Nanobody design against a Fervidicoccus fontis ferredoxin

The target is the 4Fe-4S ferredoxin, iron-sulfur binding domain protein from Fervidicoccus fontis.

Target sequence: MEDAQSKDEEIVNEKIKVVLDDALSCAFCGNCEWVCPTLKIKKNRIYGPRGRITAILNFVRENVLTDGAVDAIFTCLQCGACVTQCPANIRIDEDVRTVKSYLINKNML

Starting nanobody, numbered sequentially along the chain: QVQLQESGGGLVQAGGSLRLSCAASGNTSSIFEMGWYRQAPGKEREFVASITFFGFPNYADSVKGRFTISRDNAKNTVYLQMNSLKPEDTAVYYCAVNTRVRYYRTEEYDYWGQGTQVTVSS

Predicted structure:
């Protein structure tokens, strides 16, 4: 049981390192924003893919996550539309899923 | 509850080095951010350095290039390597940790240690 919990934590930590690498690879070109349904509805860039990447970076590097950033992370539909438009092939949908799971599993909110 | 124990303080001549350690115990499962603050006599407590679980350090301008923060996640321990020490670095150094996200950068840390004295003589 302790070995299984330690292995699960190790897997979670490796997934979040991938998220960090993805977020650091983003050039913030904006090519993904026009296809994001939550950006279209909310009309606020925080609810688009670049806003979510920014929120992820602030969390991982500084442990800062505003109420709006939390809302943006948890309202992502994980539809993958942004991924189809990303020239760097960043899996933003998977990155958001990983961060959401991390925050919940670690009881950080 | 999280308990913090600092160690490694002492007296050192200017230009010397010290390494501070802080071990966390208790409910440590969600310690994400660990850091160091210091307080000199008659002054307000000031930020020195912090590090997130993934190894991202942040430093006060006054220590950048001289101090290095690191952590051992398996031991829930944070370290502060202090090089090129100056008399103005003399202070009580406090370990601090967060188990939750901060909503703004100036939000205070959740848990604090008792402090360890660092004295740098001329």
């Amino acid at each position: 049981m302790e070995d299984a919990q330690s292995k699960d934590e190790e897997i979670v930590n490796e997934k979040i390192k991938v998220v960090l690498d993805d977020a650091l690879s983003c050039a913030f070109c904006g090519n993904c924003e026009w296809v994001c349904p939550t950006l279209k509805i909310k009309k606020n860039r925080i609810y688009g893919p670049r806003g979510r990447i920014t929120a992820i970076l602030n969390f991982v590097r500084e442990n800062v996550l505003t109420d709006g950033a939390v809302d943006a992370i948890f309202t992502c539909l994980q539809c993958g539309a942004c991924v189809t438009q990303c020239p760097a092939n960043i899996r933003i949908d998977e990155d958001v899923r990983t961060v959401k799971s991390y925050l919940i599993n670690k009881n950080m909110l | 509850q999280v308990q913090l124990q600092e160690s490694g303080g002492g007296l050192v001549q200017a230009g010397g080095s010290l390494r501070l350690s802080c071990a966390a115990s208790g409910n440590t499962s969600s310690i994400f951010e660990m850091g160091w603050y210091r307080q000199a006599p008659g002054k307000e407590r000031e930020f020195v350095a912090s590090i997130t679980f993934f190894g991202f350090p942040n430093y006060a301008d006054s220590v950048k290039g001289r101090f290095t923060i690191s952590r051992d996640n398996a031991k829930n321990t944070v370290y502060l390597q202090m090089n090129s020490l100056k008399p103005e670095d003399t202070a009580v150094y406090y370990c601090a940790v967060n188990t939750r996200v901060r909503y703004y950068r100036t939000e205070e840390y959740d848990y604090w240690g008792q402090g360890t004295q660092v004295t740098v003589s001329s």

All structures and binding outcomes here come from prediction, and none has been measured.

The first candidate changes the binder's CDR3, with R to Y at position 100 and Y to W at position 103. R100 hydrogen-bonds to target N63 and L109 and lies against M108, while Y103 only grazes the target around T66. With these mutations in place, the binder is predicted to fall far short of the starting design. No reliable pose emerges, so the loss of R100's contacts is only a possible cause.

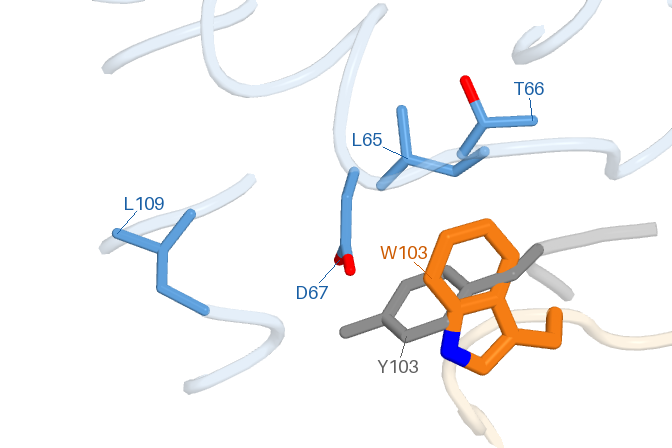
Y to W at binder position 103, with the old side chain gray, the new one orange, and target L65, T66, D67 and L109 blue. Each close-up shows one of several predicted models, with close polar atoms joined by dashes; the text goes by what most predictions agree on, which may be fewer bonds.

Next come E to S at position 33, in CDR1, and F to V at position 54, in CDR2. E33 hydrogen-bonds to target N63, and F54 rests on target I16 and V60. The pair seems to hurt predicted binding badly. The binder cannot be placed with confidence; both shorter side chains may fail to reach their partners.

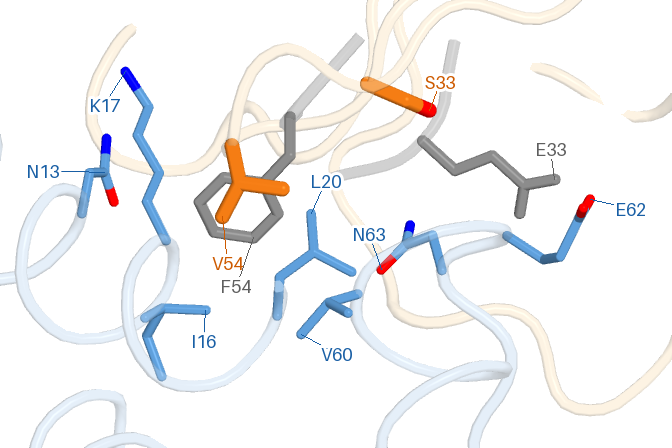
E to S at 33 and F to V at 54, with target I16, V60 and N63.

Another candidate pairs F to Y at position 54, over target I16 and V60, with R to G at position 102. Binder R102 hydrogen-bonds to the target backbone at E62, N63 and L65. Predicted engagement wanes sharply, leaving no trustworthy pose. Glycine could loosen the stretch of CDR3 that pairs with this target loop.

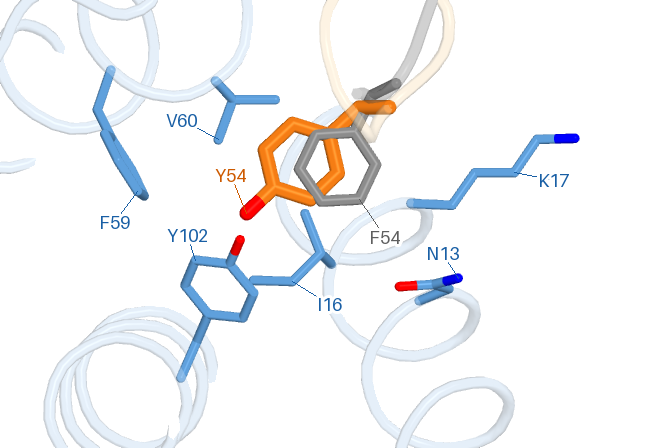
F to Y at 54, with target N13, I16, K17 and V60.

F to G at position 32 comes with N to D at position 58. F32 nestles among target F59, N63, Y102 and M108, and N58 hydrogen-bonds to the backbone of target R61. Computed affinity is lower than the working design's. G32 barely reaches M108, D58 has no lasting contact, and binder E33 loses its bond to N63. New contacts, from binder S30 to target K106 and binder F54 to target F59, apparently cannot compensate.

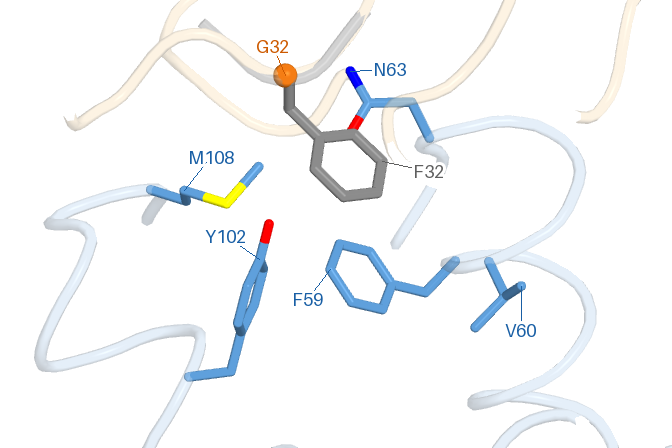
F to G at 32, with target F59, N63, Y102 and M108.

E to R at position 33 and F to S at position 54 replace the partners of target N63 and of the I16 and V60 patch. Swapping them in is expected to leave a much weaker binder. No dependable pose results, and either the reversed charge or the lost ring could be responsible.

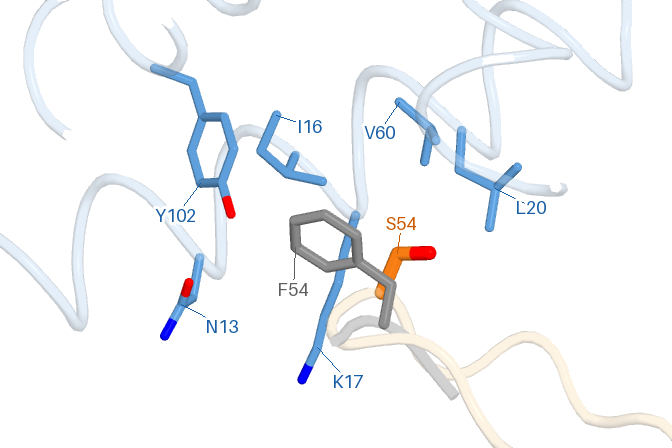
F to S at 54, with target I16, K17, L20 and V60.

The next mutations are T to Y at position 52 and V to S at position 101. T52 hydrogen-bonds to the backbone of target V60 and touches R61 and E62; V101 sits against target F59, L65 and M108. The prediction: likely a far poorer binder, with no settled pose. Tyrosine may crowd a snug site, and serine is a poor match for hydrophobic neighbors.

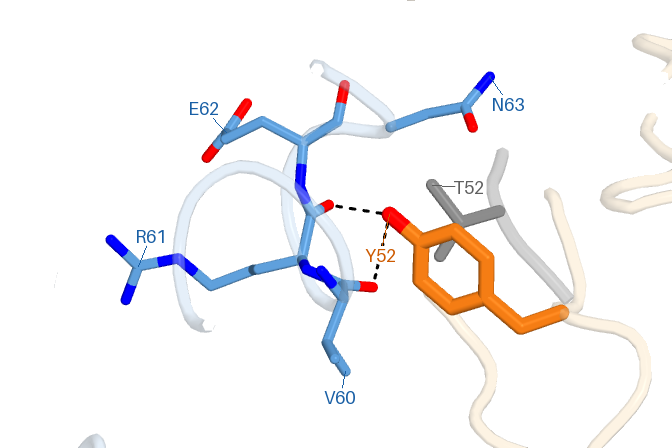
T to Y at 52, with target V60, R61, E62 and N63.

F to Y at position 54 returns, now with N to H at position 58. The old residues contact target I16 and V60, and the R61 backbone, respectively. With these in place, the modelled binder appears to outbind the working design, and both are carried forward. Y54 keeps the packing, adds target K17 and hydrogen-bonds to the N13 backbone. H58 keeps the R61 bond and also meets target E62, while binder S29 gains a bond to target K106. Each mutation plausibly extends an existing contact, and the earlier loss with Y54 now points toward G102.

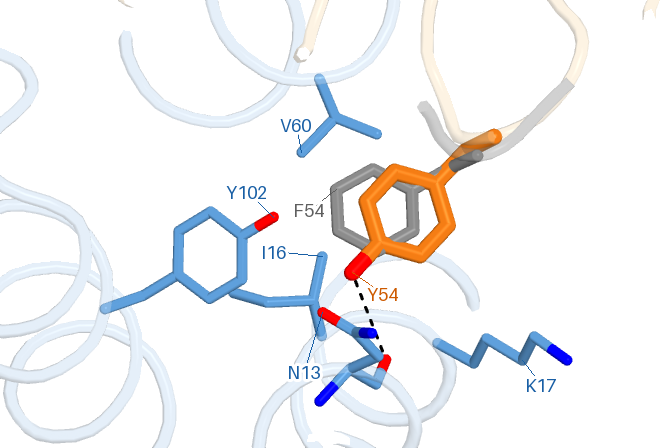
F to Y at 54, with target N13, I16, K17 and V60.

F to L at position 53 is combined with F to D at position 56. F53 touches target N13, and F56 lies across target L20 and R61. The change seems to hurt predicted binding. L53 still touches N13, and D56 forms a salt bridge with R61 but gives up L20, while binder Y54 shifts from target V60 toward N13. The charge pair may not repay the lost hydrophobic cover.

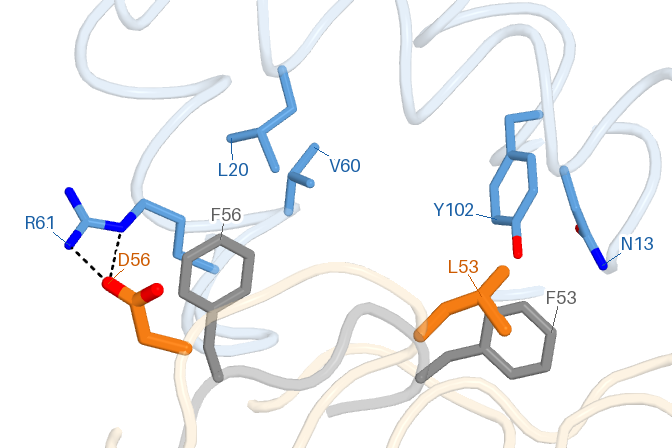
F to L at 53 and F to D at 56, with target N13, L20 and R61.

Y to F at position 54 removes the hydroxyl from the residue bonded to target N13, and R to P at position 105 replaces a salt-bridge partner of target E62. Modelled engagement wanes. F54 still packs against target N13, I16, K17 and V60, but without the hydrogen bond. P105 only brushes target V64, which binder R102 now contacts. Either lost polar interaction could explain the decline.

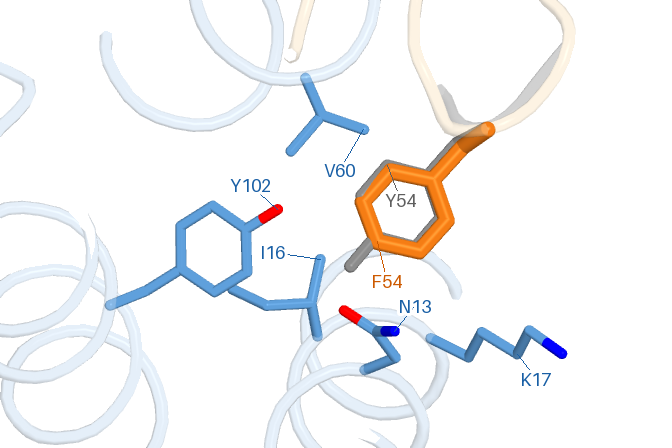
Y to F at 54, with target N13, I16, K17 and V60.

E to R at position 33 is tried with Y to H at position 103. In the working design, E33 bonds to target N63 and Y103 leans on target T66. Predicted affinity is far lower, and the pose is uncertain. Arginine may be too long, or wrongly charged, to stand in for E33, though it is never tested alone.

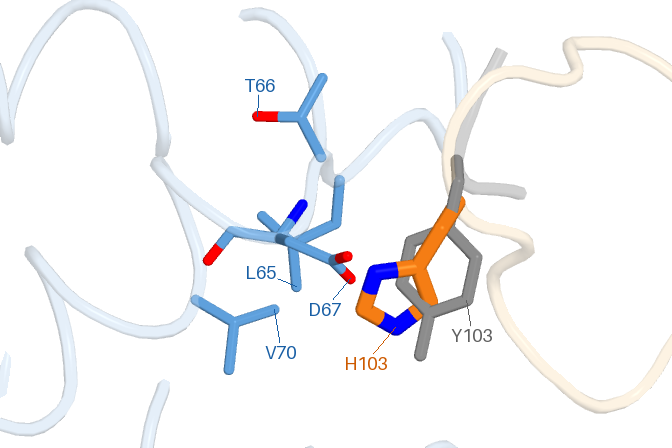
Y to H at 103, with target L65, T66, D67 and V70.

N to E at position 98 and Y to W at position 104 both alter CDR3. N98 scarcely reaches target N63, and Y104 has no consistent target contact. These swaps are expected to leave a much weaker binder. There is no credible pose, and the old contacts do not explain the loss.

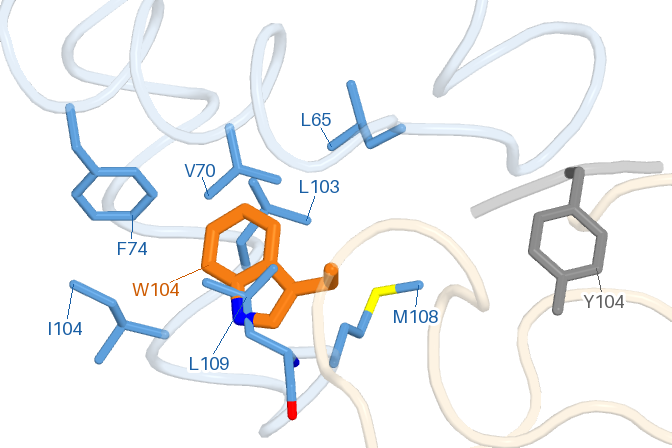
Y to W at 104, laid onto the earlier design's pose, with target L65, V70, F74 and M108.

Y to V at position 54 comes with H to N at position 58. Y54 bonds to target N13 and covers I16, K17 and V60, while H58 contacts target R61 and E62. The computed verdict: likely a far poorer binder than the working design. V54 keeps the packing without the N13 bond, N58 keeps only R61, and binder V101 loses its backbone bond to target M108. Binder F32 and F53 also change partners, suggesting that the smaller residues let the interface shift.

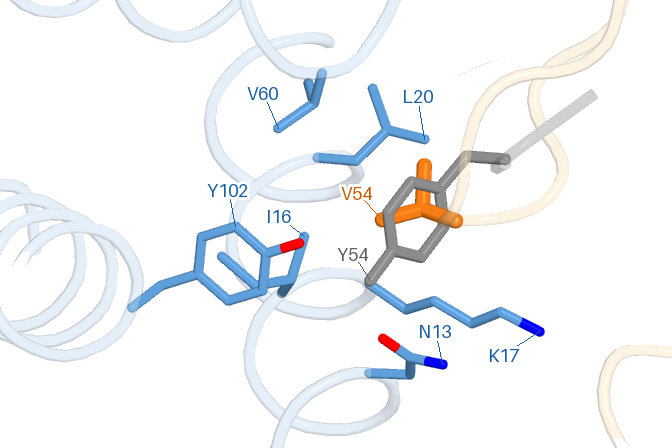
Y to V at 54, with target N13, I16, K17 and V60.

F to M at position 53 and Y to F at position 103 alter the residues touching target N13 and T66, respectively. With both in place, the binder is predicted to underperform the working design by a wide margin. No firm pose is available to explain why such conservative mutations cost so much.

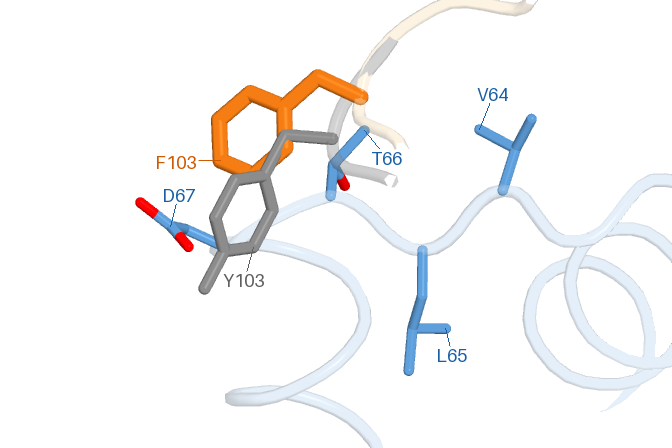
Y to F at 103, with target V64, L65, T66 and D67.

E to M at position 33 replaces a hydrogen-bond partner of target N63, and F to L at position 56 replaces the ring on target L20 and R61. The change seems to hurt computed binding greatly. M33 touches target E62 instead, and L56 reaches only R61. Binder F53 gains some packing, but T52 and Y54 lose their bonds to the target backbone, so CDR2 probably sits less well.

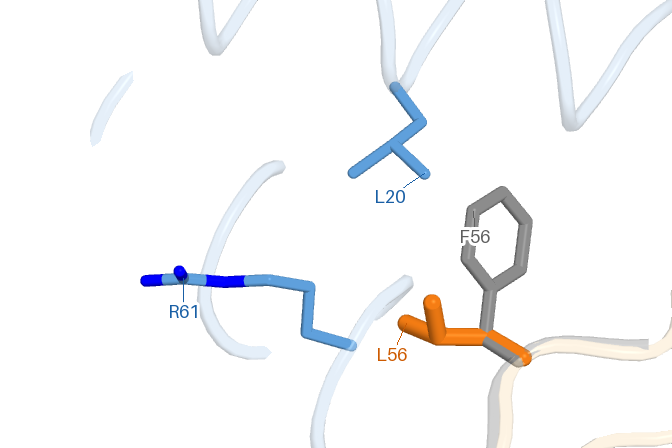
F to L at 56, with the old binder laid onto the new pose beside target L20 and R61.

The next candidate has Y to R at position 54 and F to Y at position 56. Y54 contacts target N13, I16, K17 and V60, and F56 covers target L20 and R61. Predicted engagement wanes steeply, with no convincing pose. Arginine would bring positive charge near target K17, a plausible penalty, while the effect of Y56 cannot be separated.

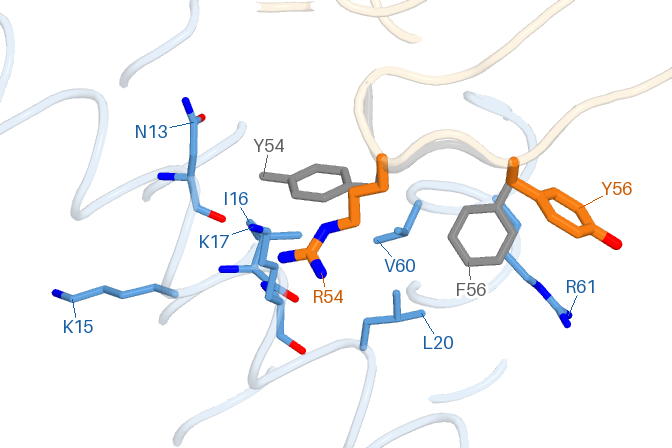
Y to R at 54 and F to Y at 56, laid onto the earlier design's pose, with target I16, K17, L20 and R61.

N to V at position 98 accompanies Y to K at position 103. N98 grazes target N63, and Y103 rests on target T66. Expected affinity is far lower than the working design's. V98 still grazes N63, K103 only skims target L65, T66 and D67, and binder E33 loses N63 altogether. That indirect loss may matter alongside the missing ring.

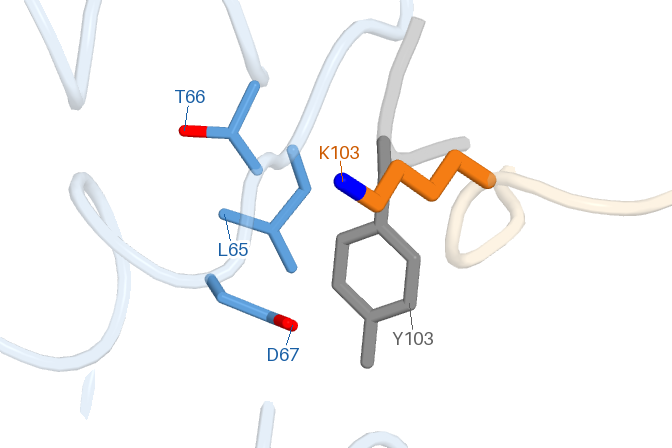
Y to K at 103, with target L65, T66 and D67.

E to D at position 33 shortens the side chain bonded to target N63, and Y to L at position 103 removes the ring on target T66. Swapping these in is predicted to leave a far weaker binder, with an unresolved pose. Aspartate may keep the charge yet lack the reach, although leucine could equally be at fault.

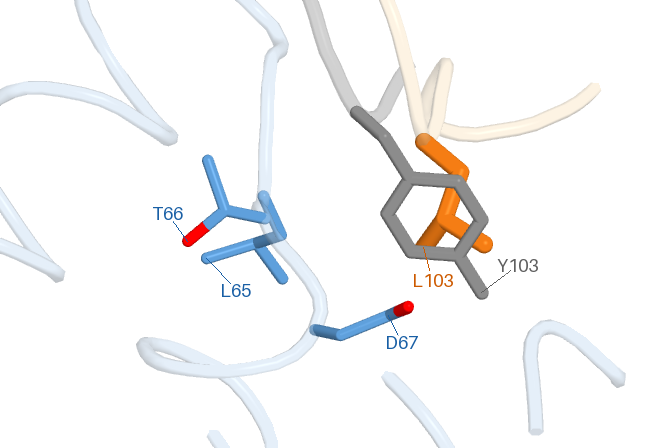
Y to L at 103, with target L65, T66 and D67.

R to P at position 105 is paired with Y to F at position 109. R105 forms a salt bridge with target E62, and binder Y109 has no stable target contact. The prediction: likely a better binder than the working design, so both mutations are kept. P105 brushes target V64, binder R102 now packs against V64, and F109 stays off the interface. Proline may steady CDR3, though neither mutation is isolated. The salt bridge looks dispensable, which suggests that the earlier decline with P105 owes more to losing the Y54 hydroxyl.

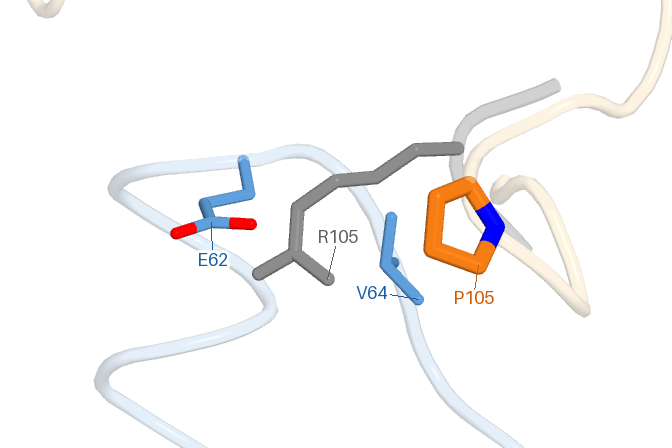
R to P at 105, with target E62 and V64.

The best design carries Y54, H58, P105 and F109, and is predicted to bind far better than the start, in a confidently modelled pose.

Final sequence: QVQLQESGGGLVQAGGSLRLSCAASGNTSSIFEMGWYRQAPGKEREFVASITFYGFPHYADSVKGRFTISRDNAKNTVYLQMNSLKPEDTAVYYCAVNTRVRYYPTEEFDYWGQGTQVTVSS

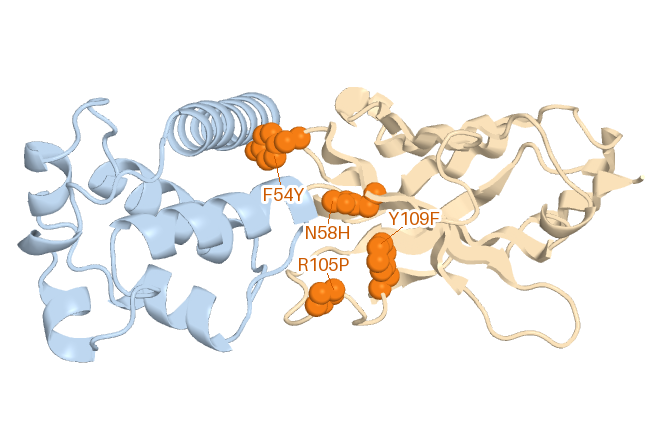
The final complex, with the target pale blue, the binder pale orange, and side chains that differ from the start as orange spheres.

The predictions favor a binder that hydrogen-bonds along the target from V60 to L65 and covers the hydrophobic patches nearby. In CDR2, that means a small threonine at 52, tyrosine at 54 to cover target I16 and V60 while bonding to N13, phenylalanine at 56 over target L20 and R61, and histidine at 58 beside target R61 and E62. Binder F32 and V101 supply hydrophobic bulk against target F59 and M108. Binder E33 bonds to target N63, and R100 and R102 anchor CDR3 through bonds involving the backbone.

The predictions disfavor small or charged residues at binder position 54, glycine at 32 or 102, and trading the ring at 56 for a salt bridge. Every candidate replacing binder E33, F53, F56, N98 or Y103 fares worse, so even the lightly touching residues among these are best kept, whereas 105 and 109 have room for change. Because the mutations come in pairs, each preference for a single position remains an inference.